A minibinder against a Vibrio oxidative stress defense protein

The target is an oxidative stress defense protein from Vibrio, and the sequence shown may be just one domain of it.

Target sequence: MDKTLLLGGMACLPLQMAHAQGFDFPHLITTGQGEVTATPDKADVALQVVITDENAESAKQQADKIVAQLRKALIDLGISEASIQSGNLNIAPQIHYPKNGTPETKGYRANRRINVEIADLAILPTALEASLKAGVNRVDSVRLGVQNADMYQAKARQAAVKDAQAKAKALAQDFGEDLGNVWQIQYQSSSASPVMRAMSMDEAKGSSGYVDSTITIRDRVSVVYKLD

The binder is a helical miniprotein of 81 residues.

Starting sequence: SNEMKEEVESAALFLDVMVKRGTPEVLRSVFDIIISNIKAREAKKTLLEYLEVMVENAPFKSEEVKEAFKKKVEELKKELS

Predicted complex (target, then binder):
């Protein structure tokens, strides 16, 4: 009487785990790019207050007073408190390095950064004037933007998808192949800042008029299609 | 660099808003602040190209704003010559 062999299962890790990224079928890979233009309707403004004083506490108090006046002035113009973001106070000694002596403190510098979102470009000049009158002495940046960024990003994504589909269809046709179904989509969802675009010198020379500035919002997608 | 290009384009866009909506006094002050924040001579030269197009073509709020802007642009041009 022969005994039936018992097949003992050992928990072996399948070597198939290393195979996860190959495409072992006829396929086509494309990258679609899309963009949409929009007219700016907001501004993000980065401001600084920089005060130097012999006394550190005095420099601090002057900077804090200016920031308080700035916030009040901006709120009085209808800018919400949520749109005004103040950075921490930074105080540093102003060190003089004499050639043949020990370093010495010649005073203190207080620095406050303030970021303001201005949701109405019509008040932007008035808001900047009020900021300068309050004692702001640096403007680090002004970036124009759009309030409905998610909507424009979605339109750019849709354009990117259409671009990928058109490229894949045309390329498959040029090779005499049949484009199959989507197998894989690679999409890196990004909170990429819109690229601001001033009127270019070439656009100005090529037109009879001044063209307002626009914002270009871009997206892209990579797609793997099967070939049938 | 892409950082220099973005800095110049942001400055040009800002001044575009100011010539359309600002007063001569605010424009002069903002212009001086913007220029002082741009460190590279090449960035200032590129900005000047945008500003010269704006002098000729922008829909200035008033003739007074236009004259203030033109004067600031000529001052920058002298600085860079």
């Amino acid at each position: 009487m022969d005994k039936t062999l018992l097949l003992g299962g050992m928990a072996c890790l399948p070597l198939q785990m290393a195979h996860a990224q190959g495409f072992d079928f006829p396929h086509l890979i494309t990258t679609g790019q899309g963009e949409v233009t929009a007219t700016p309707d907001k501004a993000d403004v980065a401001l600084q207050v920089v005060i130097t004083d012999e006394n550190a506490e005095s420099a601090k108090q002057q900077a804090d007073k200016i920031v308080a006046q700035l916030r009040k002035a901006l709120i009085d113009l209808g800018i919400s408190e949520a749109s005004i973001q103040s950075g921490n106070l930074n105080i540093a000694p102003q060190i003089h390095y004499p050639k043949n002596g020990t370093p010495e403190t010649k005073g203190y510098r207080a620095n406050r950064r303030i970021n303001v979102e201005i949701a109405d470009l019509a008040i932007l000049p008035t808001a900047l004037e009020a900021s300068l009158k309050a004692g702001v002495n640096r403007v680090d940046s002004v970036r124009l933007g759009v309030q409905n960024a998610d909507m424009y990003q979605a339109k750019a994504r849709q354009a990117a998808v259409k671009d990928a589909q058109a490229k894949a269809k045309a390329l498959a046709q040029d090779f005499g192949e049949d484009l199959g179904n989507v197998w894989q989509i690679q999409y890196q969802s990004s909170s990429a800042s819109p690229v601001m675009r001033a009127m270019s010198m070439d656009e100005a020379k090529g037109s009879s008029g001044y063209v307002d500035s626009t914002i270009t919002i871009r997206d892209r997608v990579s797609v793997v299609y099967k070939l049938d | 660099s892409n950082e220099m290009k973005e800095e110049v384009e942001s400055a040009a866009l800002f001044l575009d808003v100011m010539v359309k909506r600002g007063t001569p006094e605010v424009l002069r002050s903002v212009f001086d602040i913007i220029i002082s924040n741009i460190k590279a001579r090449e960035a200032k030269k590129t900005l000047l190209e945008y500003l010269e197009v704006m002098v000729e073509n922008a829909p200035f709020k008033s003739e007074e704003v236009k004259e203030a802007f033109k004067k600031k642009v000529e001052e920058l041009k002298k600085e860079l010559s």

The site spans a target helix running through Leu121, Pro125, Leu128 and Leu132, a neighboring strand with Val139 and Val142, and a stretch from Met196 to Asp212. The binder's first two helices face the target's helix and strand, while its third helix and the following loop lie against target Met199, Met201, Ala204 and Tyr210.

Every structure here, and every gain, loss or tie, is computed rather than measured. Each candidate is made from the best design so far, called the reference, and compared with it. Changes always name binder positions.

We begin with E9V and E49W. Glu9, in the first helix, grazes target Ala198, and Glu49, in the third, rests on Met201. Predicted affinity stays about level, so neither change is kept. Val9 meets target Met196 and Trp49 spreads over Ser200, Met201 and Ala204, showing that broader contact need not bring a benefit.

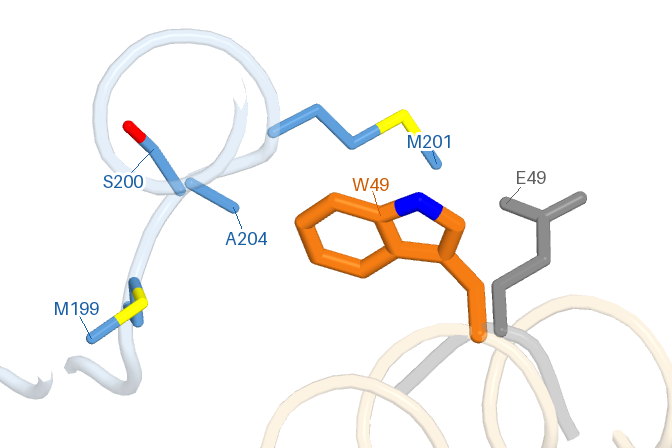
E49W beside target Met199, Ser200, Met201 and Ala204, with the old side chain gray, the new one orange and target residues blue. The close-ups each come from a single predicted structure, whose polar contacts are dashed; the text follows the consensus of the predictions, so the two can differ.

The next candidate pairs E49F with P59Y, replacing the glutamate on target Met201 and a loop proline that leans on Tyr210. The calculation has no real preference. The binder shifts, with Phe49 still on Met201 and Tyr59 finding no lasting partner.

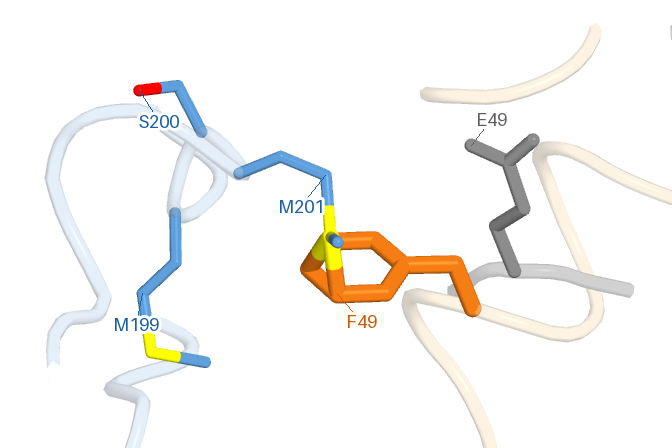
E49F with target Met199, Ser200 and Met201.

R21K and E49Q alter a first-helix arginine lying against target Leu121 and Pro125, and again the neighbor of Met201. This is an equally good predicted binder. Both new residues keep the old contacts, probably because lysine and glutamine offer similar stretches of hydrocarbon.

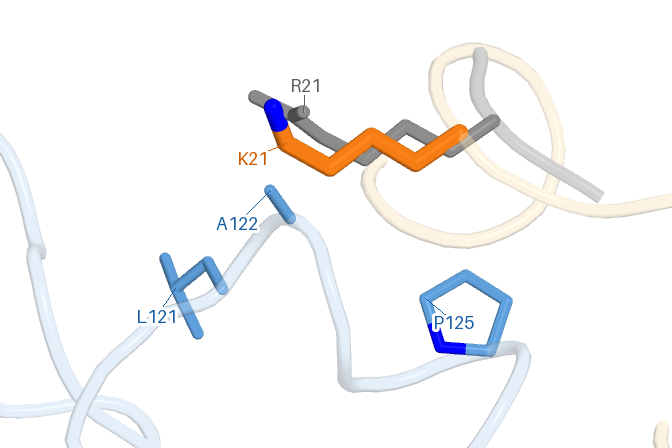
R21K with target Leu121, Ala122 and Pro125.

E9D shortens the glutamate near target Ala198, while Y50M replaces a third-helix tyrosine resting on Met199. The modelled interface holds steady. Asp9 has no consistent contact and Met50 only brushes Met199, suggesting that neither original contact contributes much in this pose.

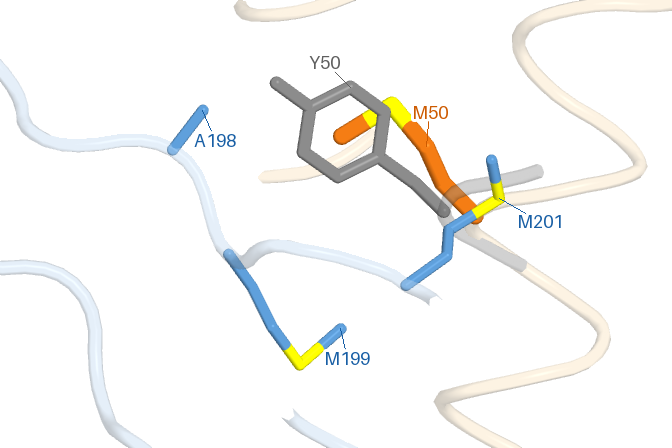
Y50M with target Ala198, Met199 and Met201.

E9F puts a ring near target Ala198, and A12G trims a first-helix alanine with no regular target partner. Predicted binding is little altered. Phe9 reaches Met196, but the binder moves, pulling Val17 off target Leu124 and Ile33 off Leu132. Gains and losses may cancel.

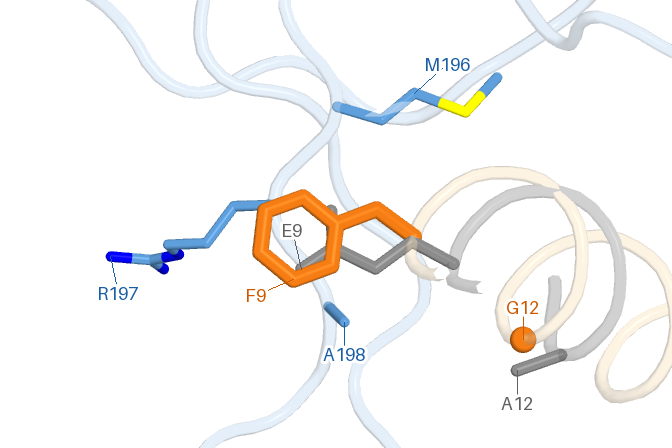
E9F and A12G with target Met196, Arg197 and Ala198.

F14V and G22Y come next. Phe14, in the first helix, sits against target Leu128, Val139 and Val142, and the loop residue Gly22 just reaches Pro125. The pair is disfavored by the calculation. No reliable placement emerges, so contacts cannot explain the loss. Valine may be too small for that hydrophobic patch, or the loop may need glycine's flexibility.

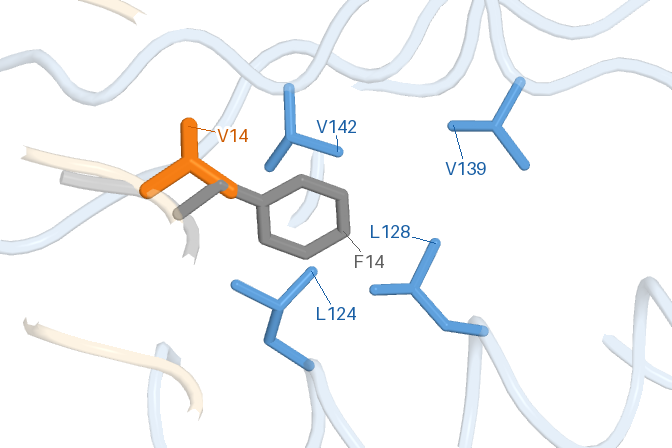
F14V with target Leu124, Leu128, Val139 and Val142.

E6K reverses a first-helix charge that has no stable target contact, and L13V shrinks a leucine touching Leu144 and Met196. Predicted affinity hardly moves. Lys6 also lacks a partner, while Val13 keeps both neighbors and adds Ala198, so a smaller aliphatic residue seems adequate.

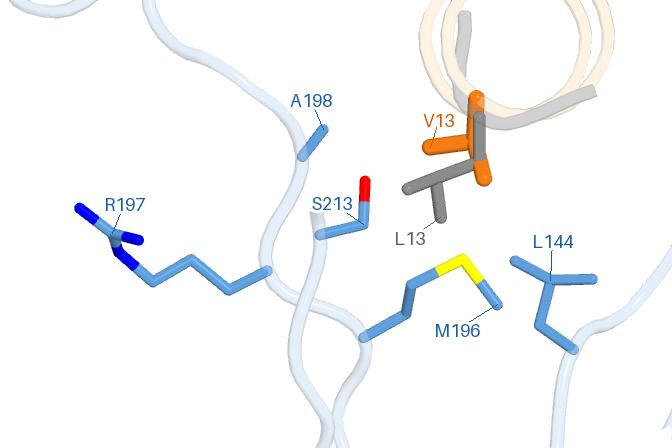
L13V with target Leu144, Met196, Arg197, Ala198 and Ser213.

L13V, at that same Leu144 and Met196 contact, is now joined by V30I, at a second-helix valine skimming target Leu132. The result is a predicted tie. Val13 meets Met196, Ala198 and Ser213, and Ile30 reaches Leu128, but binder Val17 and Ile33 lose their leucine partners. Packing appears to be traded rather than added.

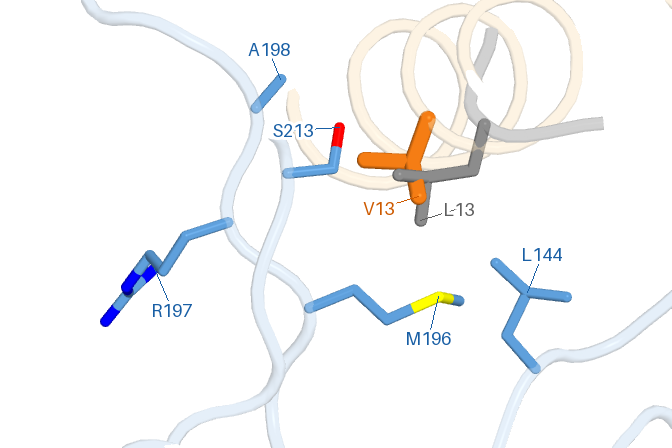
L13V with target Leu144, Met196, Ala198 and Ser213.

E9R and F14R place arginines at the light Ala198 contact and at the patch of target Leu128, Val139 and Val142. Predicted affinity decreases sharply, and the binder has no dependable pose. Position 9 has tolerated varied residues, so the likelier cause is the cost of burying a charge at 14, though the two are not tested apart.

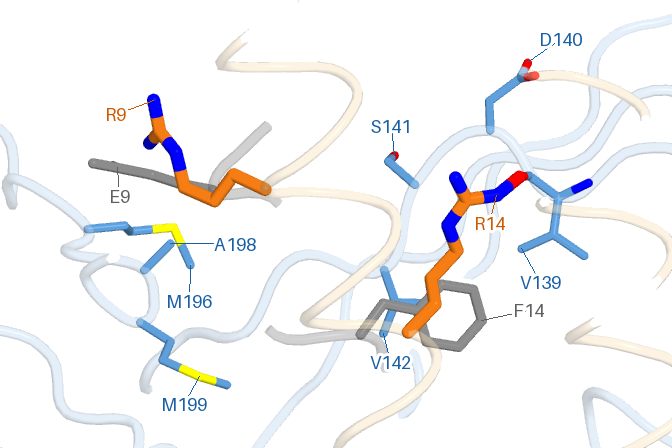
F14R and E9R with target Val139, Asp140, Val142, Met196 and Ala198.

Next are D16L and G22F. Asp16, in the first helix, hydrogen-bonds to target Tyr210 but lies near the like-charged Asp212, and Gly22 is at the edge of Pro125. This is a poorer predicted binder, with a placement too uncertain to interpret. Both candidates with an aromatic at 22 fare badly, which casts suspicion on that loop change without clearing Leu16.

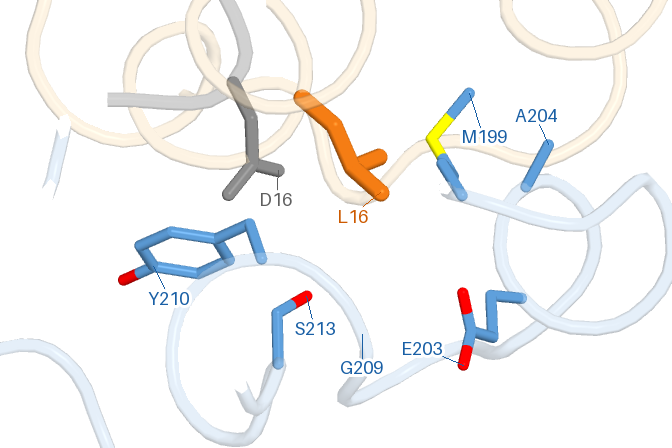
D16L with target Met199, Ala204, Tyr210 and Ser213.

V17I enlarges a first-helix valine on target Leu124, and S29P replaces a second-helix serine that grazes Leu132. The calculation finds little difference. Ile17 turns to Leu144 and Pro29 settles on Leu132, perhaps offsetting lost contacts from binder Ile33 to Leu132 and from Asn57 and Ala58 to Tyr210.

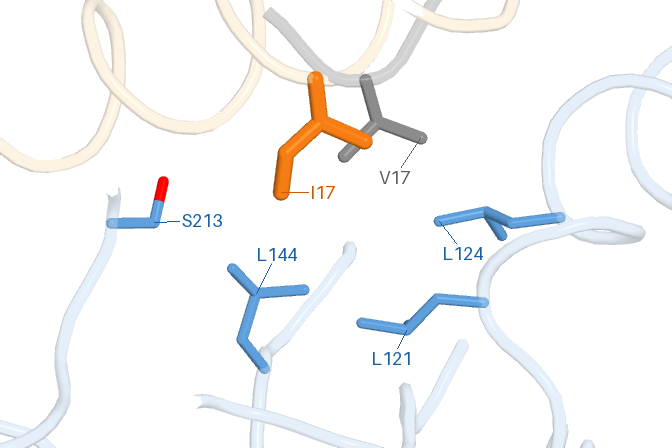
V17I with target Leu121, Leu124, Leu144 and Ser213.

S10R and L13Y enlarge a first-helix serine just touching target Val142 and the leucine against Leu144 and Met196. Together they are predicted to weaken binding. The model gives no trustworthy arrangement, although bulky side chains here could plausibly hold the helix off the target.

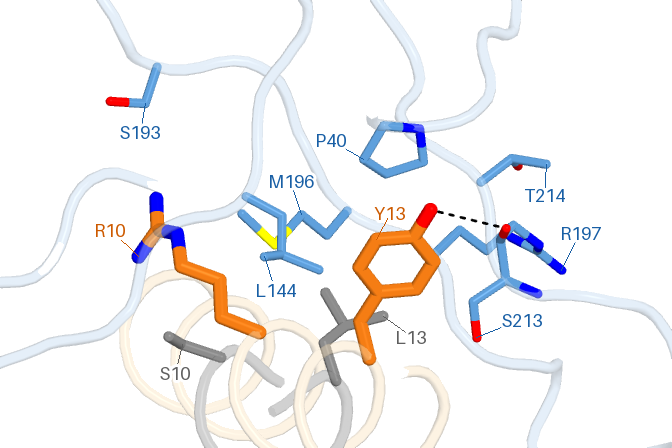
L13Y and S10R with target Leu144, Met196, Arg197 and Ser213.

F14I replaces the ring against target Leu128, Val139 and Val142, while V53A trims a third-helix valine on Ala204. The modelled interface improves, and this becomes the reference. Ile14 touches Val142, Ala53 meets both Ala204 and Lys205, and binder Asn57 gains a hydrogen bond to the Lys205 backbone. Alanine may let the third helix approach more closely, while isoleucine keeps 14 hydrophobic with more bulk than valine. Neither can be credited alone.

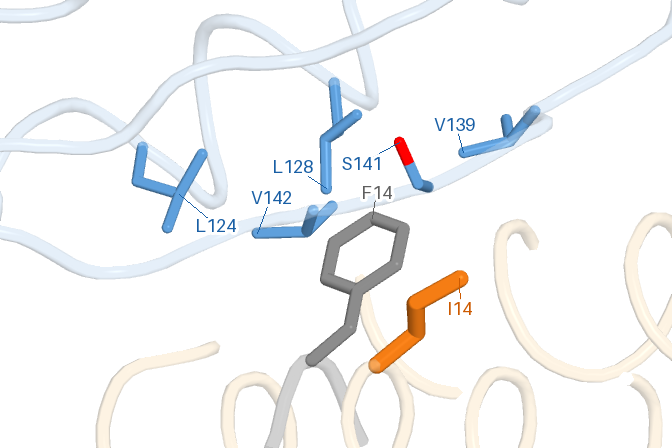
F14I with target Leu124, Leu128, Val139 and Val142.

Y50F and N57A remove polar groups from the third helix. In the new reference, Tyr50 lies on target Ser200 and Met201 and hydrogen-bonds to the Met201 backbone. Asn57 bonds to the backbone of Ala204 and Lys205 and touches Tyr210. Predicted affinity decreases, so the reference stands. Phe50 rests on Met199 and Ala57 on Tyr210, but those hydrogen bonds disappear and binder Ala53 loses its contacts. The polar groups probably anchor this helix. Since Met50 was tolerated earlier, Asn57 may matter more.

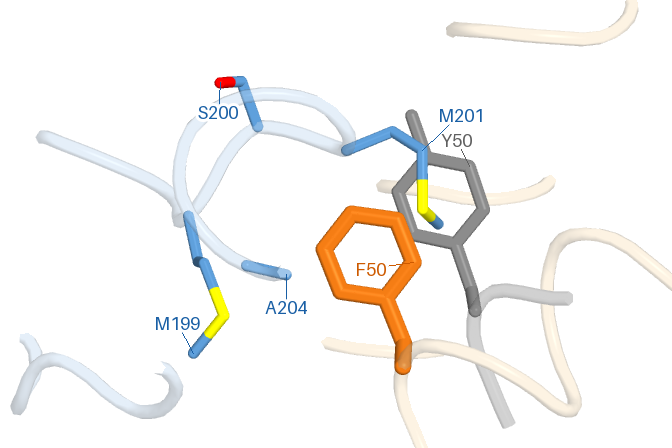
Y50F with target Met199, Ser200, Met201 and Ala204.

D16P and I33L follow. Asp16 now touches target Met199 and hydrogen-bonds to Tyr210, while Ile33, in the second helix, contacts Leu132 and Asn137. The candidate is a far better predicted binder and becomes the reference, carrying F14I and V53A along. Pro16 sits against Tyr210 and Leu33 against Leu132 and Lys133. The binder repositions, Ile14 leaves target Val142, and the previously idle Glu6 forms salt bridges with target Arg109 and Arg138. Proline rings pack well on aromatics, and although proline usually disrupts a helix, here it may favor the new fit. Either change could contribute.

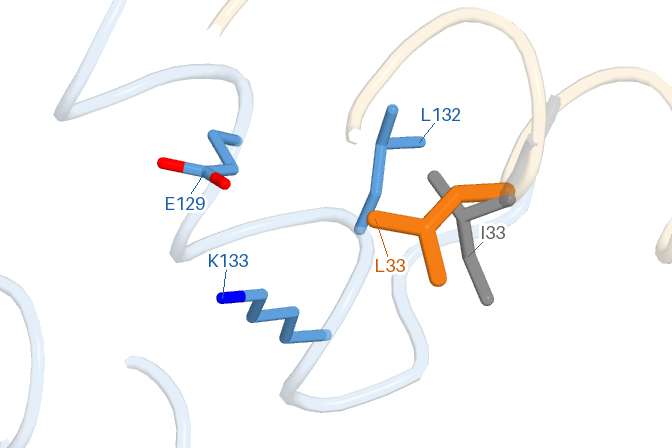
I33L with target Glu129, Leu132 and Lys133, the old binder laid onto the new pose.

P16D and A53V restore starting residues in place of the proline on target Tyr210 and the alanine on Lys205. The modelled interface deteriorates greatly, and both are dropped. Asp16 regains its hydrogen bond and Val53 touches Ala204 and Lys205, but the binder shifts and Glu6 loses its salt bridges. Ile14 and Leu33 are thus not enough by themselves, and Pro16, Ala53 or both appear to sustain the favored pose.

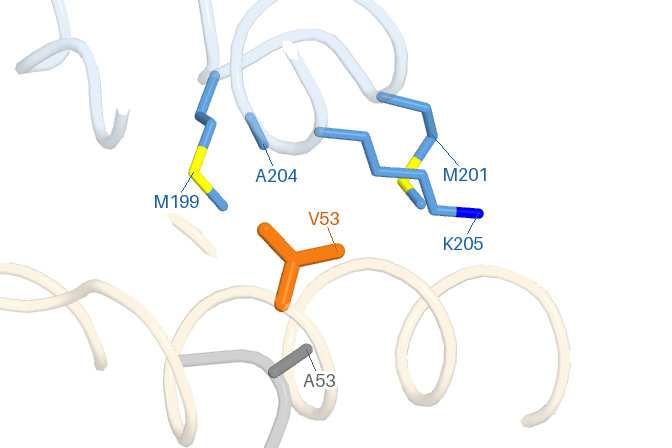
A53V with target Met199, Met201, Ala204 and Lys205.

The best design overall carries F14I, D16P, I33L and V53A. It is a far better predicted binder than the start, with a confidently modelled interface.

Final sequence: SNEMKEEVESAALILPVMVKRGTPEVLRSVFDLIISNIKAREAKKTLLEYLEAMVENAPFKSEEVKEAFKKKVEELKKELS

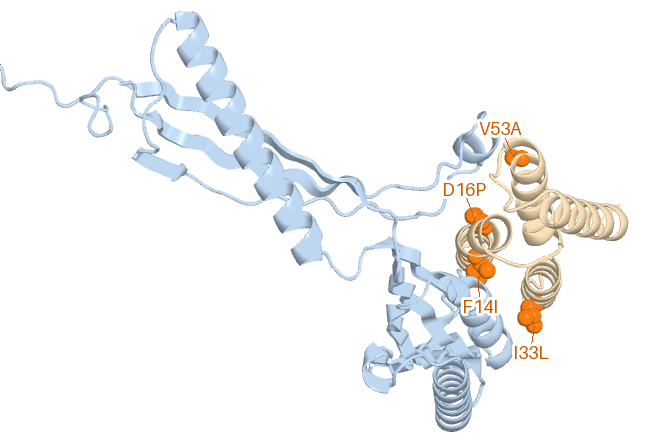
The final complex, target pale blue and binder pale orange, with side chains that differ from the start as orange spheres.

The predictions favor an aliphatic binder face. Leu13, Ile14, Val17, Met18, Val26, Val30 and Leu33 together cover target Leu124, Pro125, Leu128, Leu132 and Val139. Binder Pro16, Ala58 and Pro59 gather around target Tyr210, and Tyr50 rests on Met201 and Ala204. A small residue at 53 suits the approach to target Lys205, with Asn57 hydrogen-bonding to the nearby backbone. Around the rim, the favored pose pairs an acid at binder position 6 with target Arg109 and Arg138, and bases at 20 and 21 with Asp212. Binder Ser10 and Ser29 add hydrogen bonds to the target's Val139 backbone and Glu129.

The calculations argue against charge or too little bulk at 14, aromatics at 22, large residues at 10 and 13 together, stripping the polar groups from 50 and 57, and returning to Asp16 with Val53. Each warning rests on paired changes. Extra hydrophobic bulk at 9 or 49 brings no predicted gain in the starting pose.